# Tuning a nanobody against a peptidase M15A domain protein

The starting design is a 125-residue nanobody that meets its target, a peptidase M15A C-terminal domain-containing protein, mainly through its CDR3 loop.

Target: MPHKISQHFHRIEFACNCGCGFDTVDVDTLAILEAARTHFGRPVVVNSGCRCPEYTAKVGGAPNSQHTLGRAADIRVQGVEPDEVYDWLAANFPATSLGRYQTFTHVDTRTHGPARW

Starting nanobody: EVQLVESGGGLVQPGGSLRLSCAASGFTISDYIMAWFRQAPGKEREGVSGIRIRSGTTYYADSVKGRFTISSDNAKNTVYLQMNSLRPEDTAVYYCARGHPGADYVLLSDYLDYWGKGTLVTVSS

Backbone model:
Amino acid sequence: MPHKISQHFHRIEFACNCGCGFDTVDVDTLAILEAARTHFGRPVVVNSGCRCPEYTAKVGGAPNSQHTLGRAADIRVQGVEPDEVYDWLAANFPATSLGRYQTFTHVDTRTHGPARW
Amino acid sequence: EVQLVESGGGLVQPGGSLRLSCAASGFTISDYIMAWFRQAPGKEREGVSGIRIRSGTTYYADSVKGRFTISSDNAKNTVYLQMNSLRPEDTAVYYCARGHPGADYVLLSDYLDYWGKGTLVTVSS
């Protein structure tokens, strides 16, 4: 049953792309996404959230990918450049791990961070 | 300017071999992830193989495991794909791609930032 898990997000938005149903996004990650939504005032699109180990292996995933723990999300903010999203997250959530990409920003709440790329 | 130039494609019979090359310029491959993707007519581009150059960690799609080998020559700033035991279903345009060293998924196209123009491989009897 799809349902809202925070002010702006539904659980289904975080489900593994393979269709297995893994959708258990970490509460700290979700809170960061909500903060971004509030700050930018624009829809936050979750391109990828949770990814099960089988799908991760199939697509060349790193063995320690935080997507397998539900701690990561790859997001874009509609109408906002990915670098701007990255820079804001880095400044406002300095303990959060971030990845810089051309079309989205990776964020995760790994416990041994922060990692930046 | 970042450029990736693929070469080595061609026509080959089933069971044959080809080696593809990807010459990189504008950056040093040892600082990056390098990957091969392919696109058959009417199909979506799919990841074939990738390598995290610095660590030497390699990745392969299930459909090519045991048949294809990715490698690099860092002195020539070039990545290779050795394709053995080729099948008609391997027929595609093969693309070289670069990814950021921190990328989580080397076989998903959204995680790569620069692409070559491709080289055609045709496997036909």

Numbering runs sequentially along each chain, without an antibody scheme. Binder residues D104 to L108 lie along target V59 to A62, where a helix gives way to a loop, and binder Y111 reaches target D74. All structures and outcomes here come from computation, not from measurement.

## Trial 1

How would I to V at position 33 change the interaction? Probably not at all, by prediction. Neither side chain at this CDR1 position holds a steady contact with the target, and a new backbone hydrogen bond from binder D104 to target Y101 brings no evident benefit. The starting design remains the current lead.

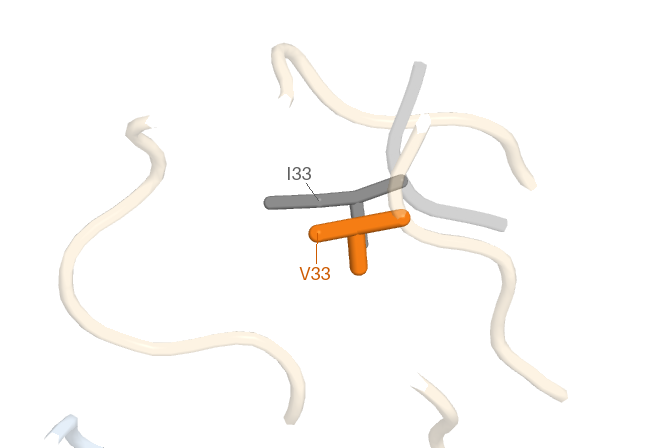
I to V at position 33, with the old side chain gray and the new orange; target residues, blue in close-ups, are too distant to appear. In every panel, a dashed line is a polar contact in that particular model; only those that persist from model to model count as bonds in the text.

## Trial 2

Does L to V at position 107 make a better binder? No, a far poorer one is predicted. Binder L107 rests against target V59 and G60 and shares a backbone hydrogen bond with V59. The variant cannot be placed reliably; perhaps the shorter, beta-branched valine fits this stretch badly. Leucine stays.

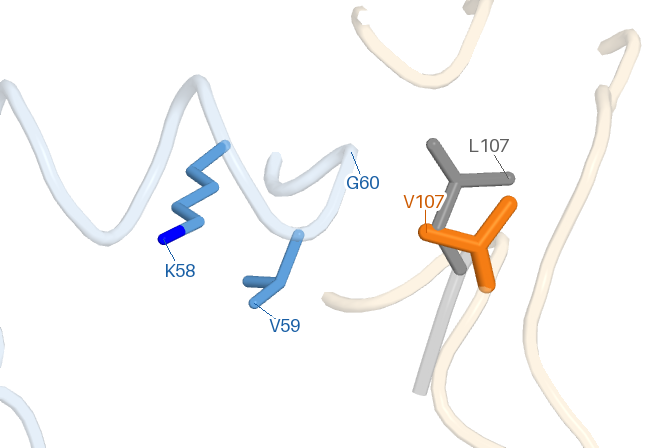
L to V at position 107, beside target K58, V59 and G60.

## Trial 3

Is the variant with D to I at position 110 and Y to F at position 111 a stronger binder? No, it is predicted to be much weaker and is dropped. Binder D110 only grazes target Y101 and F104, while binder Y111 lies against both and hydrogen-bonds to target D74. Both changes remove polar groups, but no dependable pose emerges, and this trial cannot separate their effects.

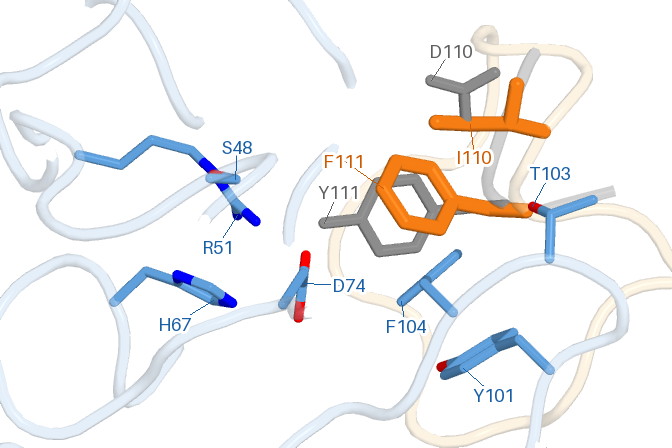
D to I at position 110 and Y to F at position 111, near target D74, Y101 and F104.

## Trial 4

Does Y to K at position 59 affect binding? It seems to: predicted binding weakens sharply. Binder Y59, in CDR2, sits against target G60, whereas the lysine variant has no trustworthy placement. A flat ring may cover the exposed glycine backbone better than a flexible, charged chain. Tyrosine stays.

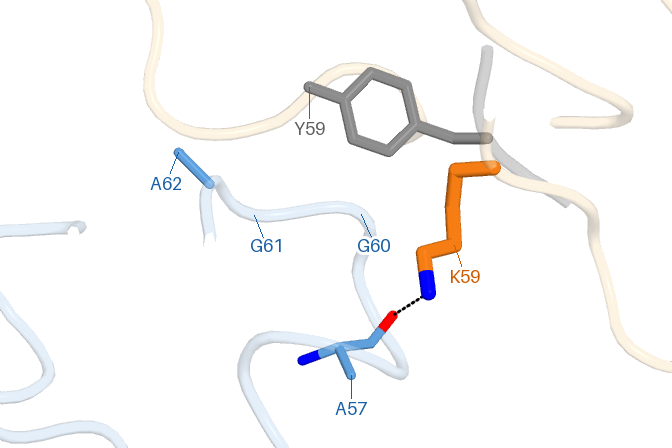
Y to K at position 59, near target G60, G61 and A62.

## Trial 5

How would G to H at position 102 change the interaction? It is predicted to strengthen it. Binder G102 only brushes target Y101 and W117, whereas histidine settles against W117. Giving the tryptophan a ring to lean on plausibly buries more surface. This variant becomes the current lead.

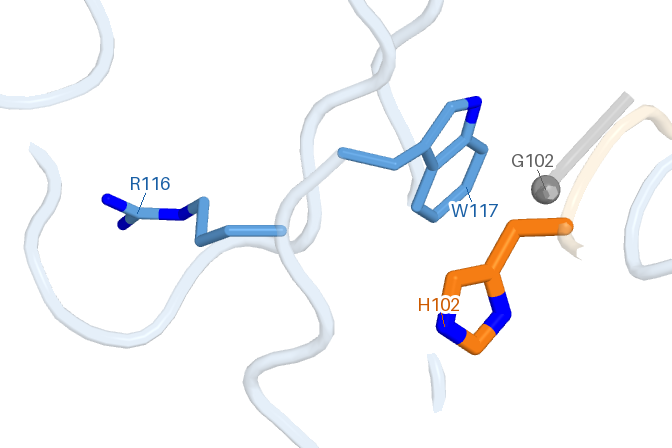
G to H at position 102, beside target R116 and W117.

## Trial 6

Do Y to R at position 105 and D to T at position 113 make a better binder? No, a poorer one is predicted, and neither is kept. Binder Y105 nestles among target R51, T56, V59, G61 and H67. Arginine retains R51 and V59 and hydrogen-bonds to target Y55, but brings its positive charge close to that of R51.

Binder T113 also loses the backbone hydrogen bond that D113 makes to target Q102, and binder D104 and L108 lose contacts. Repulsion is a plausible cause, though either change could contribute.

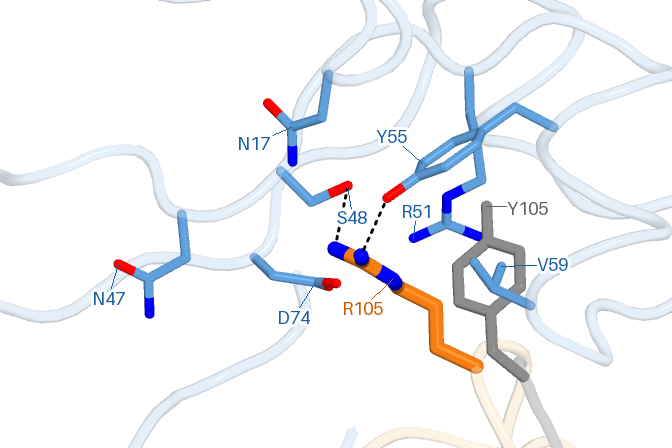
Y to R at position 105, near target R51, Y55 and V59.

## Trial 7

Is the variant with Y to F at position 105 a stronger binder? Yes, it is modelled as stronger and becomes the current lead. The ring stays against target R51, V59, G61 and H67, giving up the hydrogen bond to target S65 and the contact with T56. Elsewhere, binder D104 gains a backbone hydrogen bond to target Y101, and binder R52 leaves target A62. The pocket seems to value the ring, while the hydroxyl may not repay the cost of shedding water.

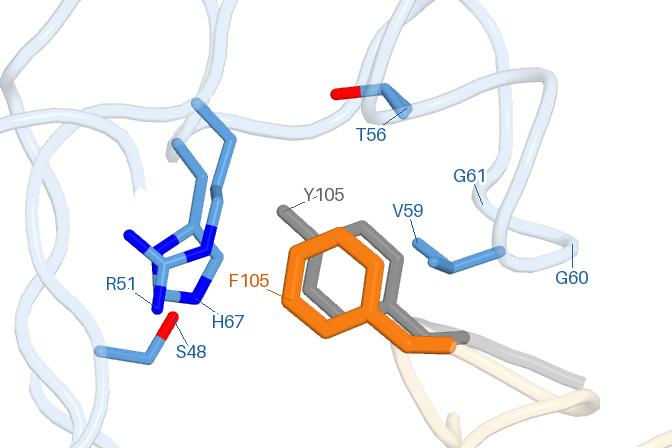
Y to F at position 105, among target R51, V59, G61 and H67.

## Trial 8

Does D to N at position 110 affect binding? It doesn't appear to in the prediction. Aspartate skims target Y101 and F104, and asparagine adds only a faint touch on target T103. Charge probably matters little at such a loose contact. The current lead stands.

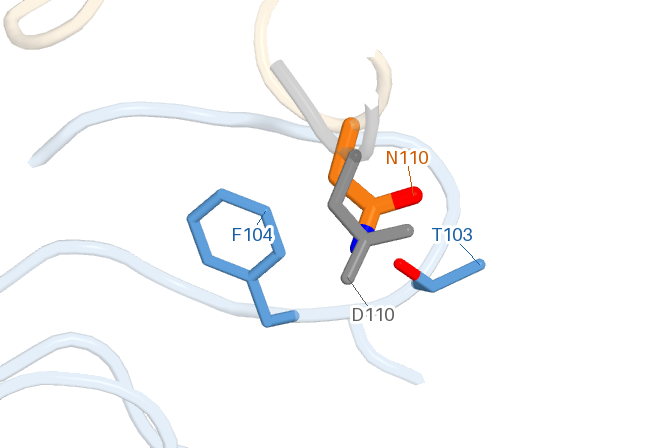
D to N at position 110, beside target T103 and F104.

## Trial 9

How would P to H at position 101 and V to I at position 106 change the interaction? They are expected to strengthen it, and both join the current lead. Binder position 101 has no lasting target contact either way. Binder I106, like valine, lies on target G60 and makes backbone hydrogen bonds with target V59 and G60.

The differences appear elsewhere. Binder R52 and Y59 gain hydrogen bonds to the backbone of target G60 and G61, respectively, and R52 returns to target A62. Binder D104 escapes the like charge of target D74 but loses hydrogen bonds to target Y101 and H106. The loop may be settling differently, though neither change can be credited alone.

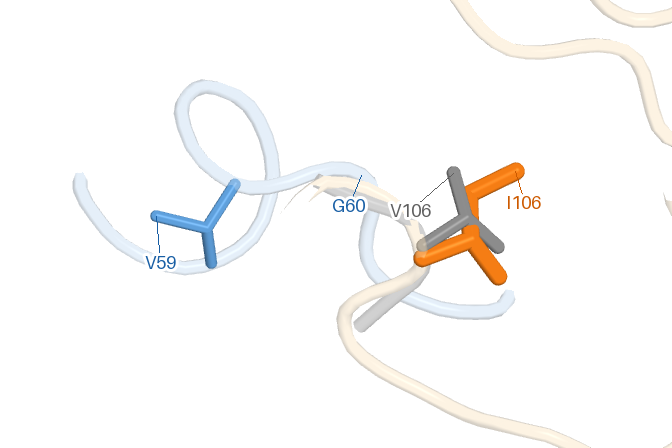
V to I at position 106, beside target V59 and G60.

## Trial 10

Is the version with D to N at position 104 better than the current lead? No, it is predicted to bind less well. Both residues hydrogen-bond to target S65 and the A62 backbone, but asparagine loses contact with target G61, and binder F105 loses a backbone hydrogen bond with target G60. The carboxylate may hold this segment in place more firmly. Aspartate stays.

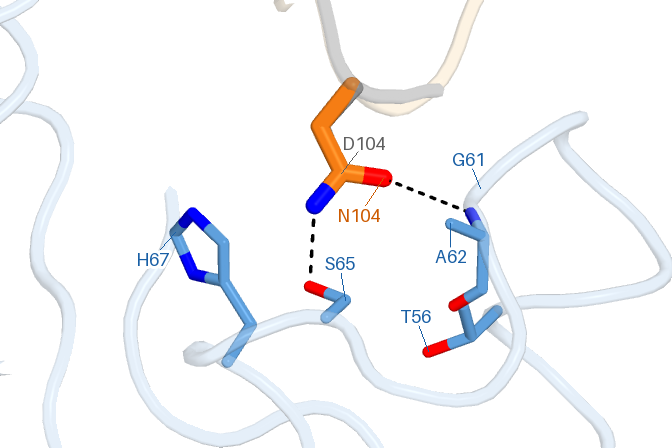
D to N at position 104, near target G61, A62 and S65.

## Trial 11

Does D to N at position 110 give a stronger binder when made in the updated lead? No, computed binding is about the same. Both residues make only glancing contact with target Y101, T103 and F104, again suggesting that the charge is dispensable. The change is not kept.

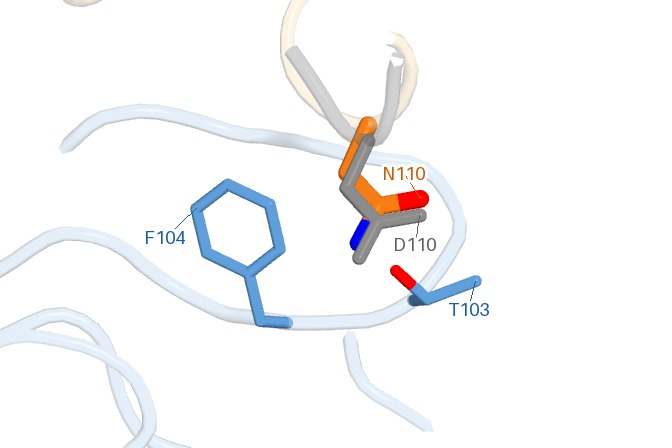
D to N at position 110, with target T103 and F104.

## Trial 12

Does D to E at position 110 affect binding? Not noticeably, by prediction. The longer glutamate rests on target F104, which aspartate merely brushes, but this peripheral contact seems to add little. The current lead is unchanged.

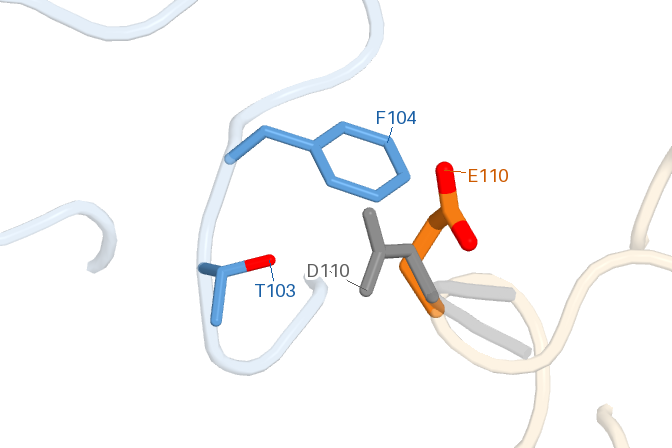
D to E at position 110, beside target T103 and F104.

## Trial 13

How would I to A at position 33 and D to N at position 110 change the interaction? They are predicted to leave it much as it is. Binder position 33 still has no steady target partner, and N110 grazes target Y101, T103 and F104 as aspartate does, so there seems little to lose. Neither is carried forward.

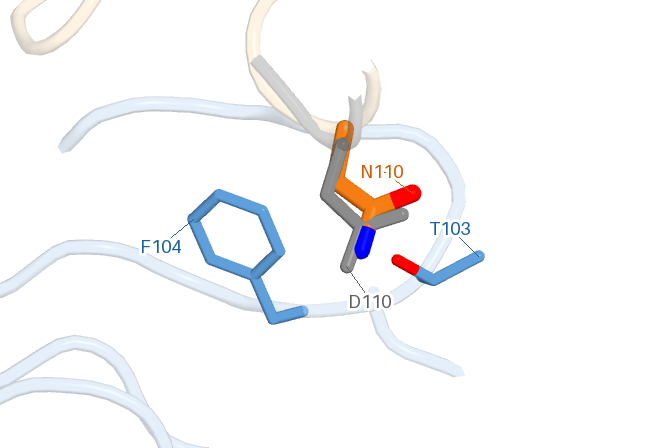
D to N at position 110, near target T103 and F104.

## Trial 14

Do L to F at position 107 and Y to I at position 111 make a better binder? No, a far poorer one is predicted, and both are dropped. The pose shifts: binder F107 lies on target Y101 and F104, away from leucine's place on target V59 and G60. Binder I111 keeps only target Y101, losing tyrosine's hydrogen bonds to target S48 and D74.

Binder D104 trades its bonds to target A62 and S65 for a salt bridge with target R51, which binder F105 leaves. The new contacts apparently cannot replace the old arrangement.

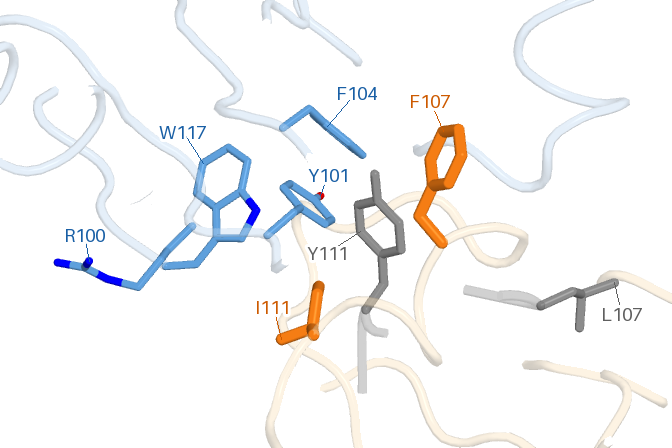
L to F at position 107 and Y to I at position 111, with the old binder laid onto the new pose, near target Y101, F104 and W117.

## Trial 15

Is the variant with only Y to F at position 111 a stronger binder? No, it is predicted to be far weaker. The ring still meets target D74, Y101 and F104, but without the hydroxyl the hydrogen bonds to target S48 and D74 vanish. Binder D104 also loses contact with target G61, and binder F105 its backbone bond to target G60. The hydroxyl likely anchors the loop, which could also explain trial 3. Tyrosine stays.

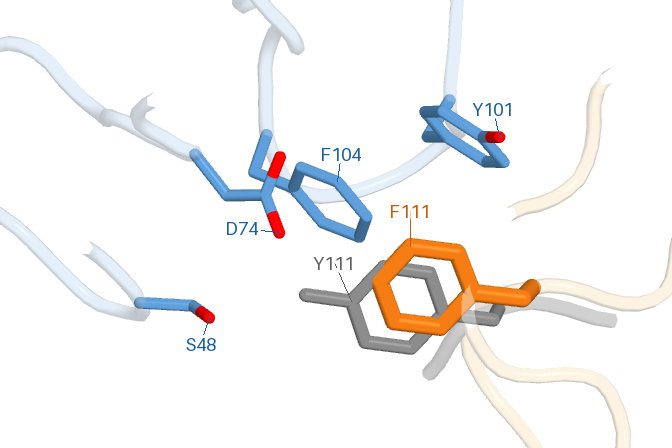
Y to F at position 111, among target S48, D74, Y101 and F104.

## Trial 16

Do H to I at position 100 and D to Y at position 110 affect binding? They seem to: modelled binding weakens greatly, and neither is kept. Binder H100 rests on target W117, whereas isoleucine meets target Y101 instead. Binder Y110 reaches further than aspartate, contacting target N47 and F104 and hydrogen-bonding to target S48. Losing the W117 contact or crowding binder Y111's partner S48 might be responsible, but the effects are not separated.

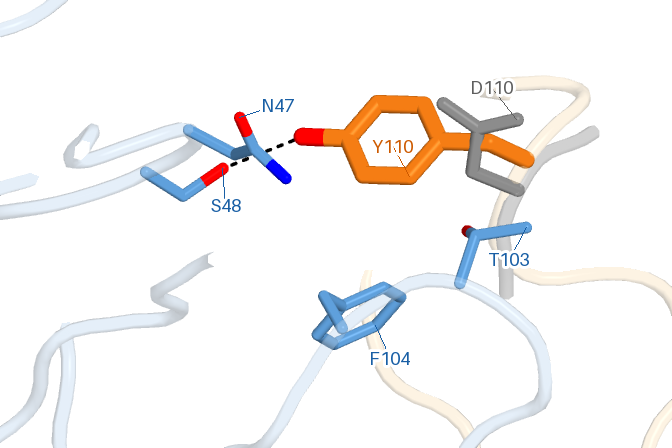
D to Y at position 110, near target N47, S48 and F104.

## Which design comes out best?

The best design comes from trial 9 and is predicted to bind far better than the start, with a confidently modelled interface. It carries P to H at position 101, G to H at position 102, Y to F at position 105 and V to I at position 106.

Final nanobody: EVQLVESGGGLVQPGGSLRLSCAASGFTISDYIMAWFRQAPGKEREGVSGIRIRSGTTYYADSVKGRFTISSDNAKNTVYLQMNSLRPEDTAVYYCARGHHHADFILLSDYLDYWGKGTLVTVSS

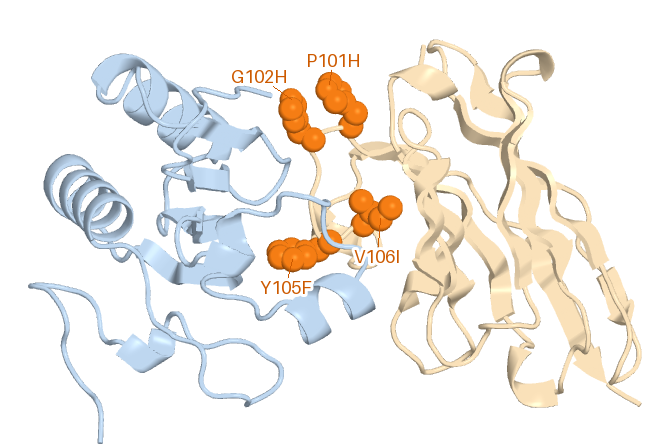
The whole final complex, target pale blue and binder pale orange, with side chains that differ from the start as orange spheres.

## What does this target want from a binder?

The predictions favor a CDR3 whose backbone pairs with target V59 and G60, with a branched hydrophobic residue at binder position 106 and leucine at 107, supported by binder R52 and Y59 in CDR2. They favor aspartate at binder position 104, facing target A62 and S65, and histidine rings at binder positions 100 and 102, against target W117. Two aromatic sites differ: binder position 105 does best with phenylalanine, while 111 needs tyrosine's hydroxyl for target S48 and D74.

Smaller side chains at binder position 33, and asparagine or glutamate at 110, make little predicted difference. The predictions argue against lysine at binder position 59, asparagine at 104, valine at 107 and phenylalanine at 111, and, less certainly, against a positive charge beside target R51.